Recognition of a Kitasatospora recombinase domain by an antibody Fv

A surface that mixes charged and nonpolar groups sets a binder two tasks: to cover the nonpolar patches, and to replace the water it strips from the polar ones. The site considered here, on a resolvase/invertase-type recombinase catalytic domain-containing protein from an unclassified Kitasatospora, spreads arginines, carboxylates and hydrophobic side chains across helices, strands and loops. All structures and binding effects described here come from computation rather than experiment.

Target sequence: MRIAHPYPTGTRSASYLRCYPADTWRMRAHREMLSRHAVRIGLPEPVVFIDNGCRSFDPLPRLEELVQHAAAGHFGVVLVPGSWVFSLNDEEAHRVRSRLAAHGCHVLEPPHVRSRAGNRPG

Starting Fv: VH: EVQLLESGGGLVQPGGSLRLSCAASGFTFSDYGMSWVRQAPGKGLEWVSAISGSGGSTYYADSVKGRFTISRDNSKNTLYLQMNSLRAEDTAVYYCVKDRNKGSPGYDAYFESWGRGTTVTVSS VL: QSVLTQPPSVSEAPGQRVTIACSGSSSLFIFASVSWYQQLPGKAPTLLIYYSNYRASGVSDRFSGSKSGTSASLAISGLQSEDEADYYCAASDDNEERSVFGGGTKVTVL

Predicted complex (target, then binder):
């Protein structure tokens, strides 16, 4: 559940995108939608991390970099189009959310993106 | 083994046009973004243009925007660069480059494989 | 609008270690993935390092990359005469969908 809420001044946000097969149009569309949502809730422009063309069980190098930056305290929020970017397996996706939360980094899914869950890439 | 072979370079007068081609083999061409990178004589590398694996998205450096058009024919495994309104400062070796990232040449891109280059000289 | 700054040249004796810095002008550089390229005289560039610290296939472990804060670095240990080349860093500008190269660094083996 997410309520529009100002974040502390200086809170930096990231966005994470993944798609398989690779689809640059979809990645651009998701990036733009997450950017608009960040503006709407008072976050600065998200730093974008993308694993385009990677399956959920492949090594995800940009996700791992994102987690490392979260561990270093660089991000308080990660915006995603849906938890399926982390894994198509719900338990594995929850584990990634928990890794980020352990570093003080909340995962946000814009409501309209979540209602389009059938649009998730593999 | 990835192979990239550029062609179509040559001598052209300012204001003229050239079309560069790059024949690709050794990988599933349509899965990968491609770039053109150029190097003026005695100078460093300059990224020129990129195109997604499907061809649906294109990107250009400010120095060439409006004059150059990148395209690809995935049925022929060929990348193209149409260069119009050429200027002396476009004189360079032009490299065809395979992006490591599938389909997203503007994000986290790095230039995995390079062709040998083709020389474009713009001179009166 | 990103600019990547490299020293124009570095020199060291054979067997020594040389380090090449790459600095981004954007405050967001800390999050960029950096890649490194070697260009031997008269040859096309080749990929050495991607994702800041991964070596490309076939690249000697004498080459290593790192990234810390506002700077990325390429290190060459056990410097050899065949390492004389120009070295370029590159990064994608994450929010502008563009790639940019540094100005290049000439490595001379003394």
């Amino acid at each position: 559940m997410r309520i529009a809420h100002p974040y502390p001044t200086g809170t930096r946000s990231a966005s994470y995108l993944r798609c398989y097969p690779a689809d640059t149009w979809r990645m651009r569309a998701h990036r733009e939608m997450l950017s608009r949502h960040a503006v709407r809730i008072g976050l600065p422009e998200p730093v974008v991390f993308i694993d385009n063309g990677c399956r959920s069980f492949d090594p995800l190098p940009r996700l791992e970099e994102l987690v490392q930056h979260a561990a270093a305290g660089h991000f308080g929020v990660v915006l995603v189009p849906g938890s399926w970017v982390f894994s198509l397996n719900d338990e594995e996706a929850h584990r990634v959310r928990s890794r980020l939360a352990a570093h003080g980094c909340h995962v946000l899914e814009p409501p309209h993106v979540r209602s389009r869950a059938g649009n998730r890439p593999g | 083994e990835v192979q990239l072979l550029e062609s179509g370079g040559g001598l052209v007068q300012p204001g003229g046009s050239l079309r560069l081609s790059c024949a690709a083999s050794g990988f599933t061409f349509s899965d990968y973004g491609m770039s053109w990178v150029r190097q003026a004589p005695g100078k460093g590398l300059e990224w020129v243009s990129a195109i997604s694996g499907s061809g649906g998205s294109t990107y250009y450096a400010d120095s060439v925007k409006g004059r150059f058009t990148i395209s690809r024919d995935n049925s022929k495994n060929t990348l193209y660069l149409q260069m119009n309104s050429l200027r002396a400062e476009d004189t360079a070796v032009y490299y065809c480059v395979k992006d490591r990232n599938k389909g997203s040449p503007g994000y986290d891109a790095y230039f995995e494989s390079w062709g040998r280059g083709t020389t474009v000289t713009v001179s009166s | 609008q990103s600019v990547l700054t490299q020293p124009p040249s570095v020199s060291e004796a054979p067997g020594q270690r040389v380090t090449i810095a790459c600095s981004g002008s954007s405050s967001l550089f800390i999050f960029a993935s950096v890649s490194w390229y070697q260009q031997l005289p008269g040859k096309a560039p080749t990929l050495l390092i991607y994702y800041s610290n991964y070596r490309a296939s076939g690249v000697s472990d004498r080459f290593s990359g790192s990234k810390s804060g506002t700077s990325a670095s390429l290190a060459i240990s056990g410097l050899q005469s065949e390492d004389e080349a120009d070295y370029y860093c590159a990064a994608s500008d994450d929010n502008e969908e563009r790639s940019v190269f540094g100005g290049g660094t000439k490595v001379t083996v003394l």

Numbering is sequential along each chain. Antibody residues are marked heavy or light, and unmarked residues belong to the target. Each variant is made from the best design so far and compared with it.

The first mutation is light I30P in CDR-L1. The starting design has no reliable pose, so the isoleucine's partners are unknown. One would expect this variant to bind more weakly than the start, and it is set aside. Proline restricts the backbone, but there is no settled structure to show whether that matters.

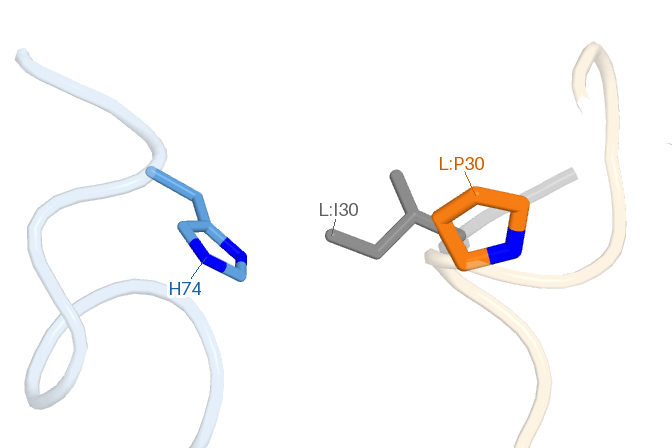
Light I30P near target H74, with the old side chain gray, the new one orange and the target blue. The close-ups each come from a single predicted structure, whose polar contacts are dashed; the text counts only contacts that most of the models share.

Heavy G103N adds an amide to CDR-H3 at a glycine whose contacts are likewise unknown. The mutation is predicted to impair binding and is dropped. The pose remains uncertain, though the loop may need glycine's small size or flexibility.

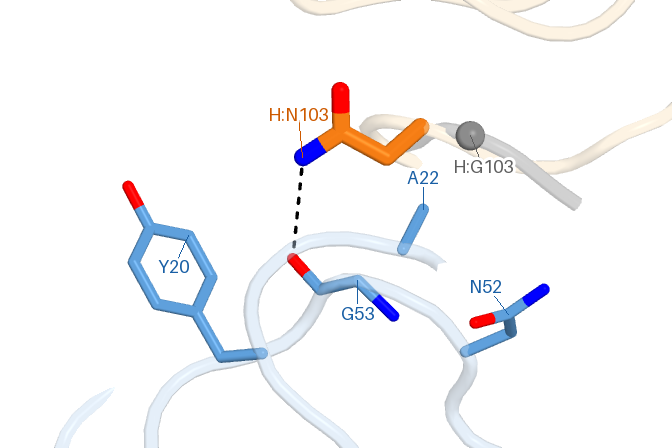
Heavy G103N near target Y20, A22, N52 and G53, with the old binder laid onto the new pose.

Light S99A removes a hydroxyl with no assignable partner from CDR-L3. Following this mutation, the modelled complex is more stable, and the variant becomes the best design so far. A defined pose emerges, yet the alanine makes no lasting contact with the target. Its effect is probably indirect, perhaps through loop shape.

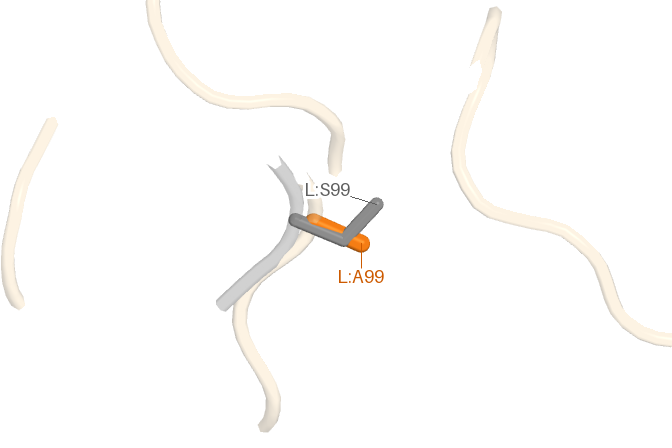
Light S99A, with no target residue near enough to be drawn.

Heavy S104V and heavy Y110M come together in CDR-H3. The serine lies against N52 and hydrogen-bonds to it, while the tyrosine has no regular target partner. One would expect tighter binding from this variant, and both mutations are kept. The valine rests on T24, and the methionine stays out of steady contact. Nonpolar packing against threonine may help, although this variant alone cannot divide the credit.

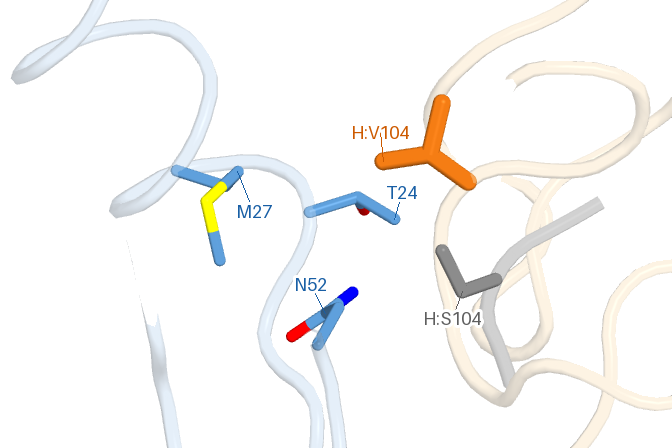
Heavy S104V with target T24, M27 and N52.

The next variant combines heavy V104G, light I30P and light S52N. The valine sits against T24 and the isoleucine against H74, while the CDR-L2 serine grazes E65. The combination severely impairs predicted binding and is discarded. No reliable pose remains. Losing nonpolar packing in separate loops is a plausible cause, but no single mutation can be blamed.

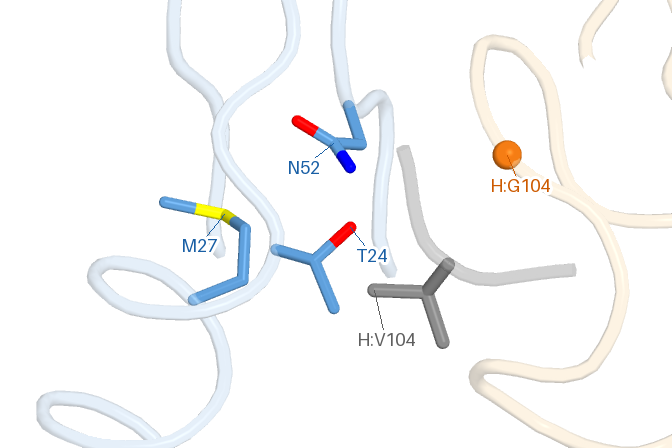
Heavy V104G with target T24, M27 and N52.

Heavy Y59D and light S33R replace a CDR-H2 tyrosine that hydrogen-bonds to R28 and a CDR-L1 serine that lies against R62. Following these mutations, the computed complex is far less stable, and neither is kept. The Fv can no longer be placed with confidence. An arginine beside R62 may be repelled, and aspartate may be too short to reach R28.

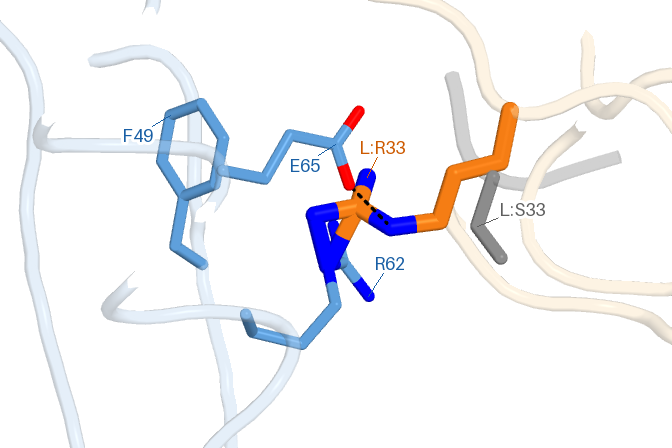
Light S33R with target F49, R62 and E65.

Heavy V104S returns the valine on T24 to serine, leaving heavy M110 in place. One would expect this variant to bind more weakly, so valine stays. The restored serine finds no steady partner, which suggests that the valine's packing is useful in this background.

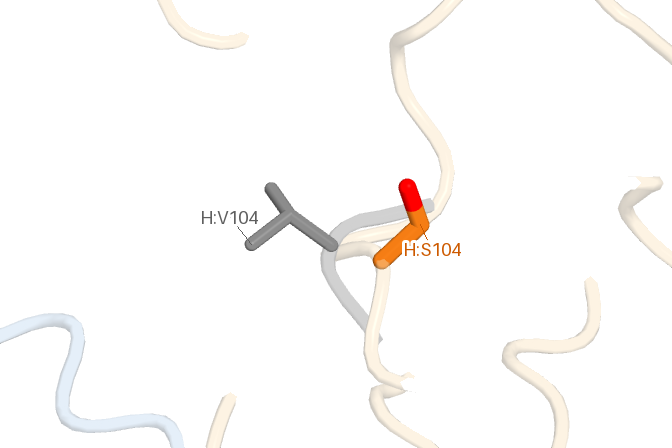
Heavy V104S, with the old binder laid onto the new pose and no target residue near enough to be drawn.

Light D94N neutralizes a CDR-L3 aspartate that forms a salt bridge with R62, touches V48 and hydrogen-bonds through its backbone to R31. The mutation merits attention because it improves predicted binding, and it is carried forward. The asparagine still touches V48 and now hydrogen-bonds to that residue's backbone. Elsewhere, heavy Y59 settles against R28 and heavy D108 against R62. An amide can donate a hydrogen bond where a carboxylate cannot, which may suit this strand well enough to outweigh the lost salt bridge.

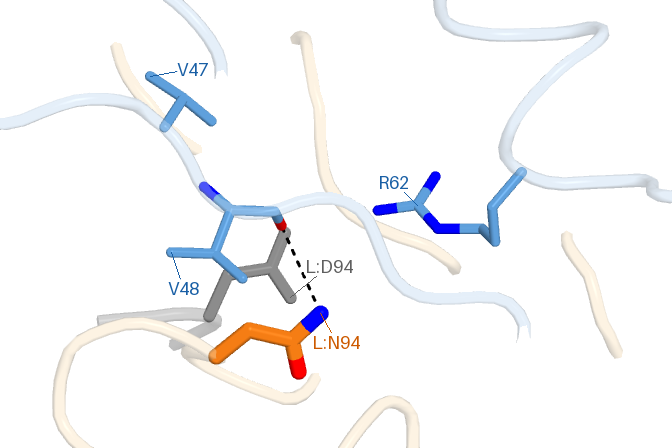
Light D94N with target V47, V48 and R62.

Light E97L replaces a CDR-L3 glutamate that lies along R31 and forms salt bridges with R28 and R31. Following this mutation, the modelled complex is much less stable, so glutamate is retained. The variant has no dependable pose, probably because leucine offers these helical arginines no countercharge.

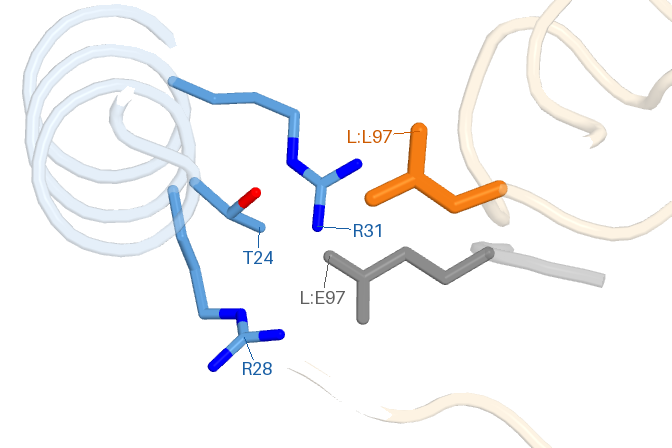
Light E97L with target T24, R28 and R31.

Heavy V104S is now tried with light N94 present, the valine still resting on T24. One would expect this variant to bind more tightly, and it becomes the best design so far. The serine only brushes N52, and heavy S57 loses its contact with T24, so the contacts do not explain the gain. Light D94N is the only sequence difference from the earlier attempt, which implies that the preference at heavy position 104 depends on the rest of the interface.

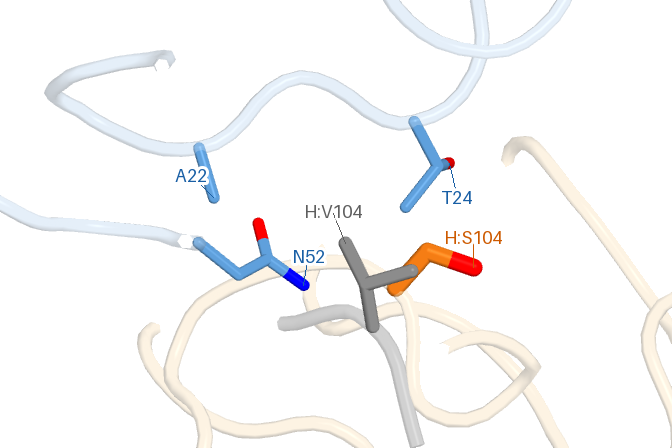
Heavy V104S with target A22, T24 and N52.

Heavy Y107F and light Y51G alter a tyrosine in each chain. The first, in CDR-H3, lies against R31 and I50 and hydrogen-bonds to R31; the second, in CDR-L2, covers P61 and R62. The pair greatly impairs predicted binding and is rejected. The phenylalanine holds no steady contact, and the glycine just reaches P61 and E65. Salt bridges from heavy D108 to R62 and light E97 to R28 disappear, as does the hydrogen bond from light N95 to E45. New hydrogen bonds from heavy S57 to R28 and the light I30 backbone to H69, along with light Y50 against P61, apparently fail to compensate. One or both tyrosines may hold the wider interface in register.

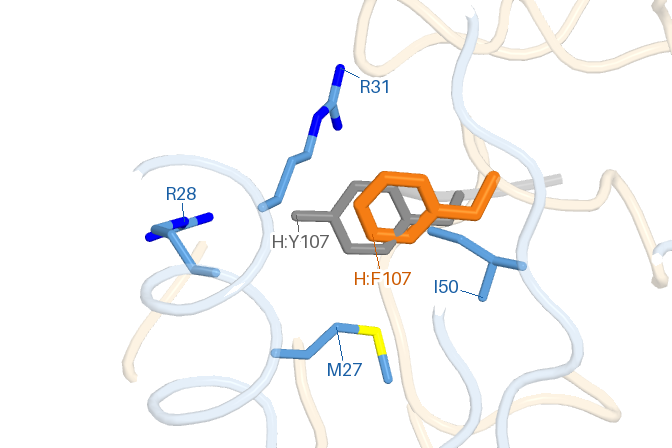
Heavy Y107F with target M27, R28, R31 and I50.

Light I30P, light A32S and light R98K arrive together. The isoleucine leans on H74, the alanine skims R62, and the arginine has no consistent target contact. Following these mutations, the computed complex is more stable, and all three are kept. The proline lightly touches H69, the serine still skims R62, and the lysine has no steady partner. Heavy Y107 gains contact with M27 and a backbone hydrogen bond to N52, while light E97 closes against R28. The benefit may come from reseating the Fv. Since the proline also appeared in weaker variants, it cannot be credited alone.

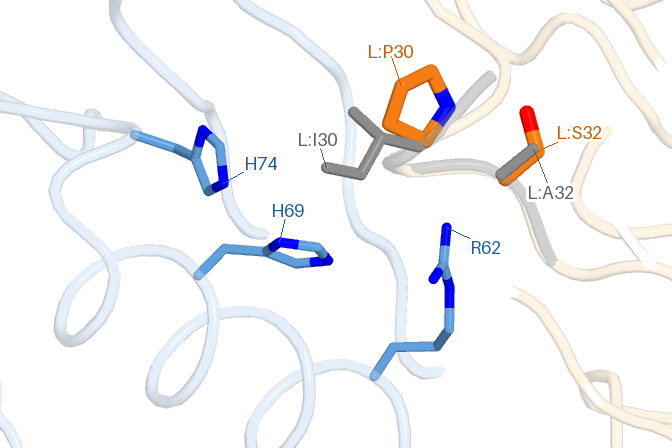
Light I30P and light A32S with target R62, H69 and H74.

Heavy S104R replaces a serine whose backbone now hydrogen-bonds to N52. One would expect far weaker binding from this variant, and serine stays. No clear pose survives. A long cationic side chain may fit poorly here, particularly with R31 nearby.

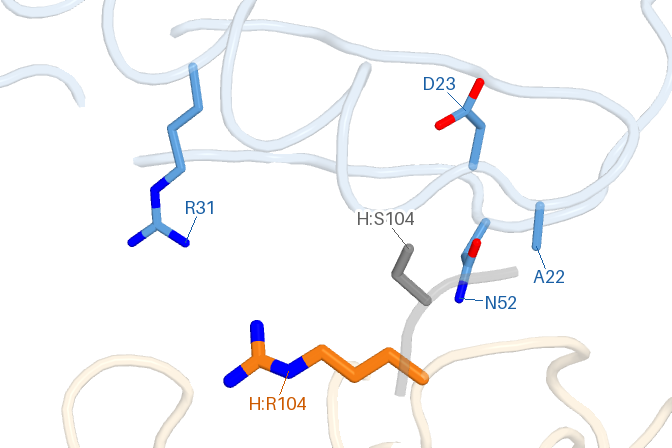
Heavy S104R with target A22, D23, R31 and N52.

Light Y54R changes a CDR-L2 tyrosine that makes only glancing contact with P61. The mutation sharply impairs predicted binding and is not adopted. The pose becomes uncertain, which so slight a contact does not explain. The tyrosine may support its loop, or added positive charge may be unwelcome at this arginine-rich site.

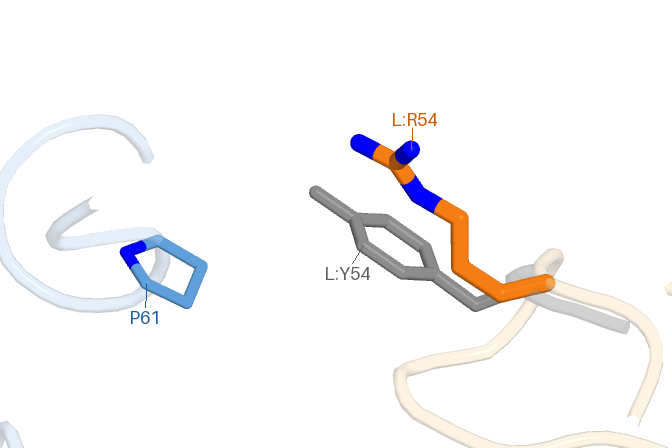
Light Y54R near target P61, with the variant laid onto the earlier design's pose.

Heavy N101D and heavy G103R put opposite charges into CDR-H3. The asparagine rests against N52, and the glycine grazes A22, N52 and G53. Following these mutations, the modelled complex is far less stable, and both are dropped. No contacts can be assigned. Crowding at heavy position 103 would agree with the earlier asparagine result there, but the new aspartate may also contribute.

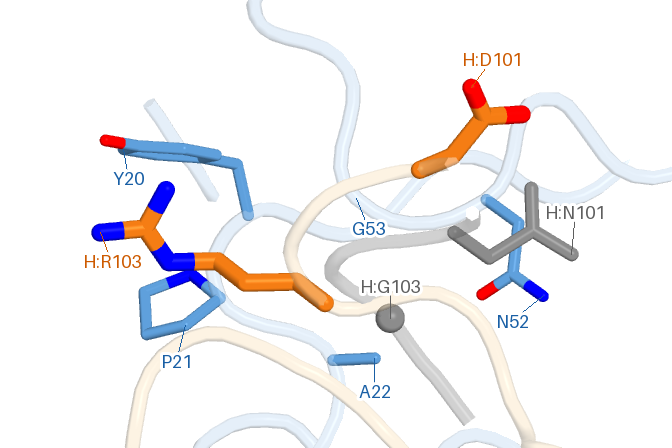
Heavy G103R and heavy N101D near target Y20, P21, A22, N52 and G53, with the variant laid onto the earlier design's pose.

Heavy S104W is combined with light S33E and light N95V. The heavy serine bonds through its backbone to N52, and the light serine brushes R62. The CDR-L3 asparagine hydrogen-bonds to E45 and the P46 backbone, and through its own backbone to R31. One would expect this variant to bind much more weakly, and it is set aside. It has no trustworthy pose. Valine cannot reproduce the amide's hydrogen bonds and tryptophan may be too bulky, but these effects cannot be separated from that of the glutamate.

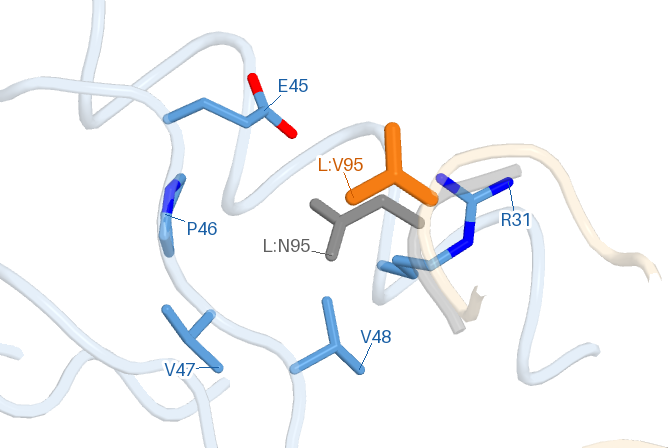
Light N95V near target R31, E45, P46, V47 and V48, with the variant laid onto the earlier design's pose.

The best design overall carries heavy Y110M with light I30P, light A32S, light D94N, light R98K and light S99A. It is predicted to bind far better than the start, with a confidently modelled interface.

Final Fv: VH: EVQLLESGGGLVQPGGSLRLSCAASGFTFSDYGMSWVRQAPGKGLEWVSAISGSGGSTYYADSVKGRFTISRDNSKNTLYLQMNSLRAEDTAVYYCVKDRNKGSPGYDAMFESWGRGTTVTVSS VL: QSVLTQPPSVSEAPGQRVTIACSGSSSLFPFSSVSWYQQLPGKAPTLLIYYSNYRASGVSDRFSGSKSGTSASLAISGLQSEDEADYYCAASDNNEEKAVFGGGTKVTVL

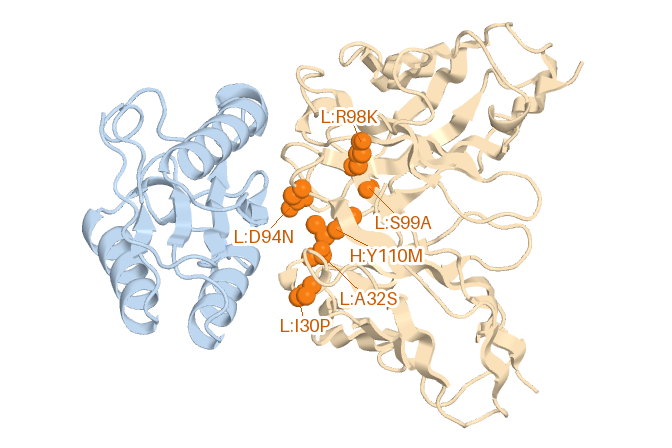
The whole final complex, with the target pale blue, the binder pale orange and side chains that differ from the start as orange spheres.

The predictions favor a binder that meets the target's arginines with carboxylates: light E97 for R28 and R31, and heavy D108 for R62. Aromatic rings supply the packing, with heavy Y107 on M27, R31 and I50, and light Y51 on P61 and R62. Light F31, never varied, sits among R12, V47, F49, H69, H74 and F75. Neutral amides at light N94 and light N95 suit the stretch from E45 to V48. Further hydrogen bonds join heavy S54 to D23, the heavy T58 backbone to R28, and the light S27 backbone to R12.

Near N52, the predictions favor a compact, uncharged stretch of CDR-H3, with heavy N101, heavy G103 and a small residue at heavy position 104, serine in the final context. They disfavor bulk in that stretch, new arginines around the interface, and variants that strip away the light E97 charge, the light N95 amide or the pair of contacting tyrosines.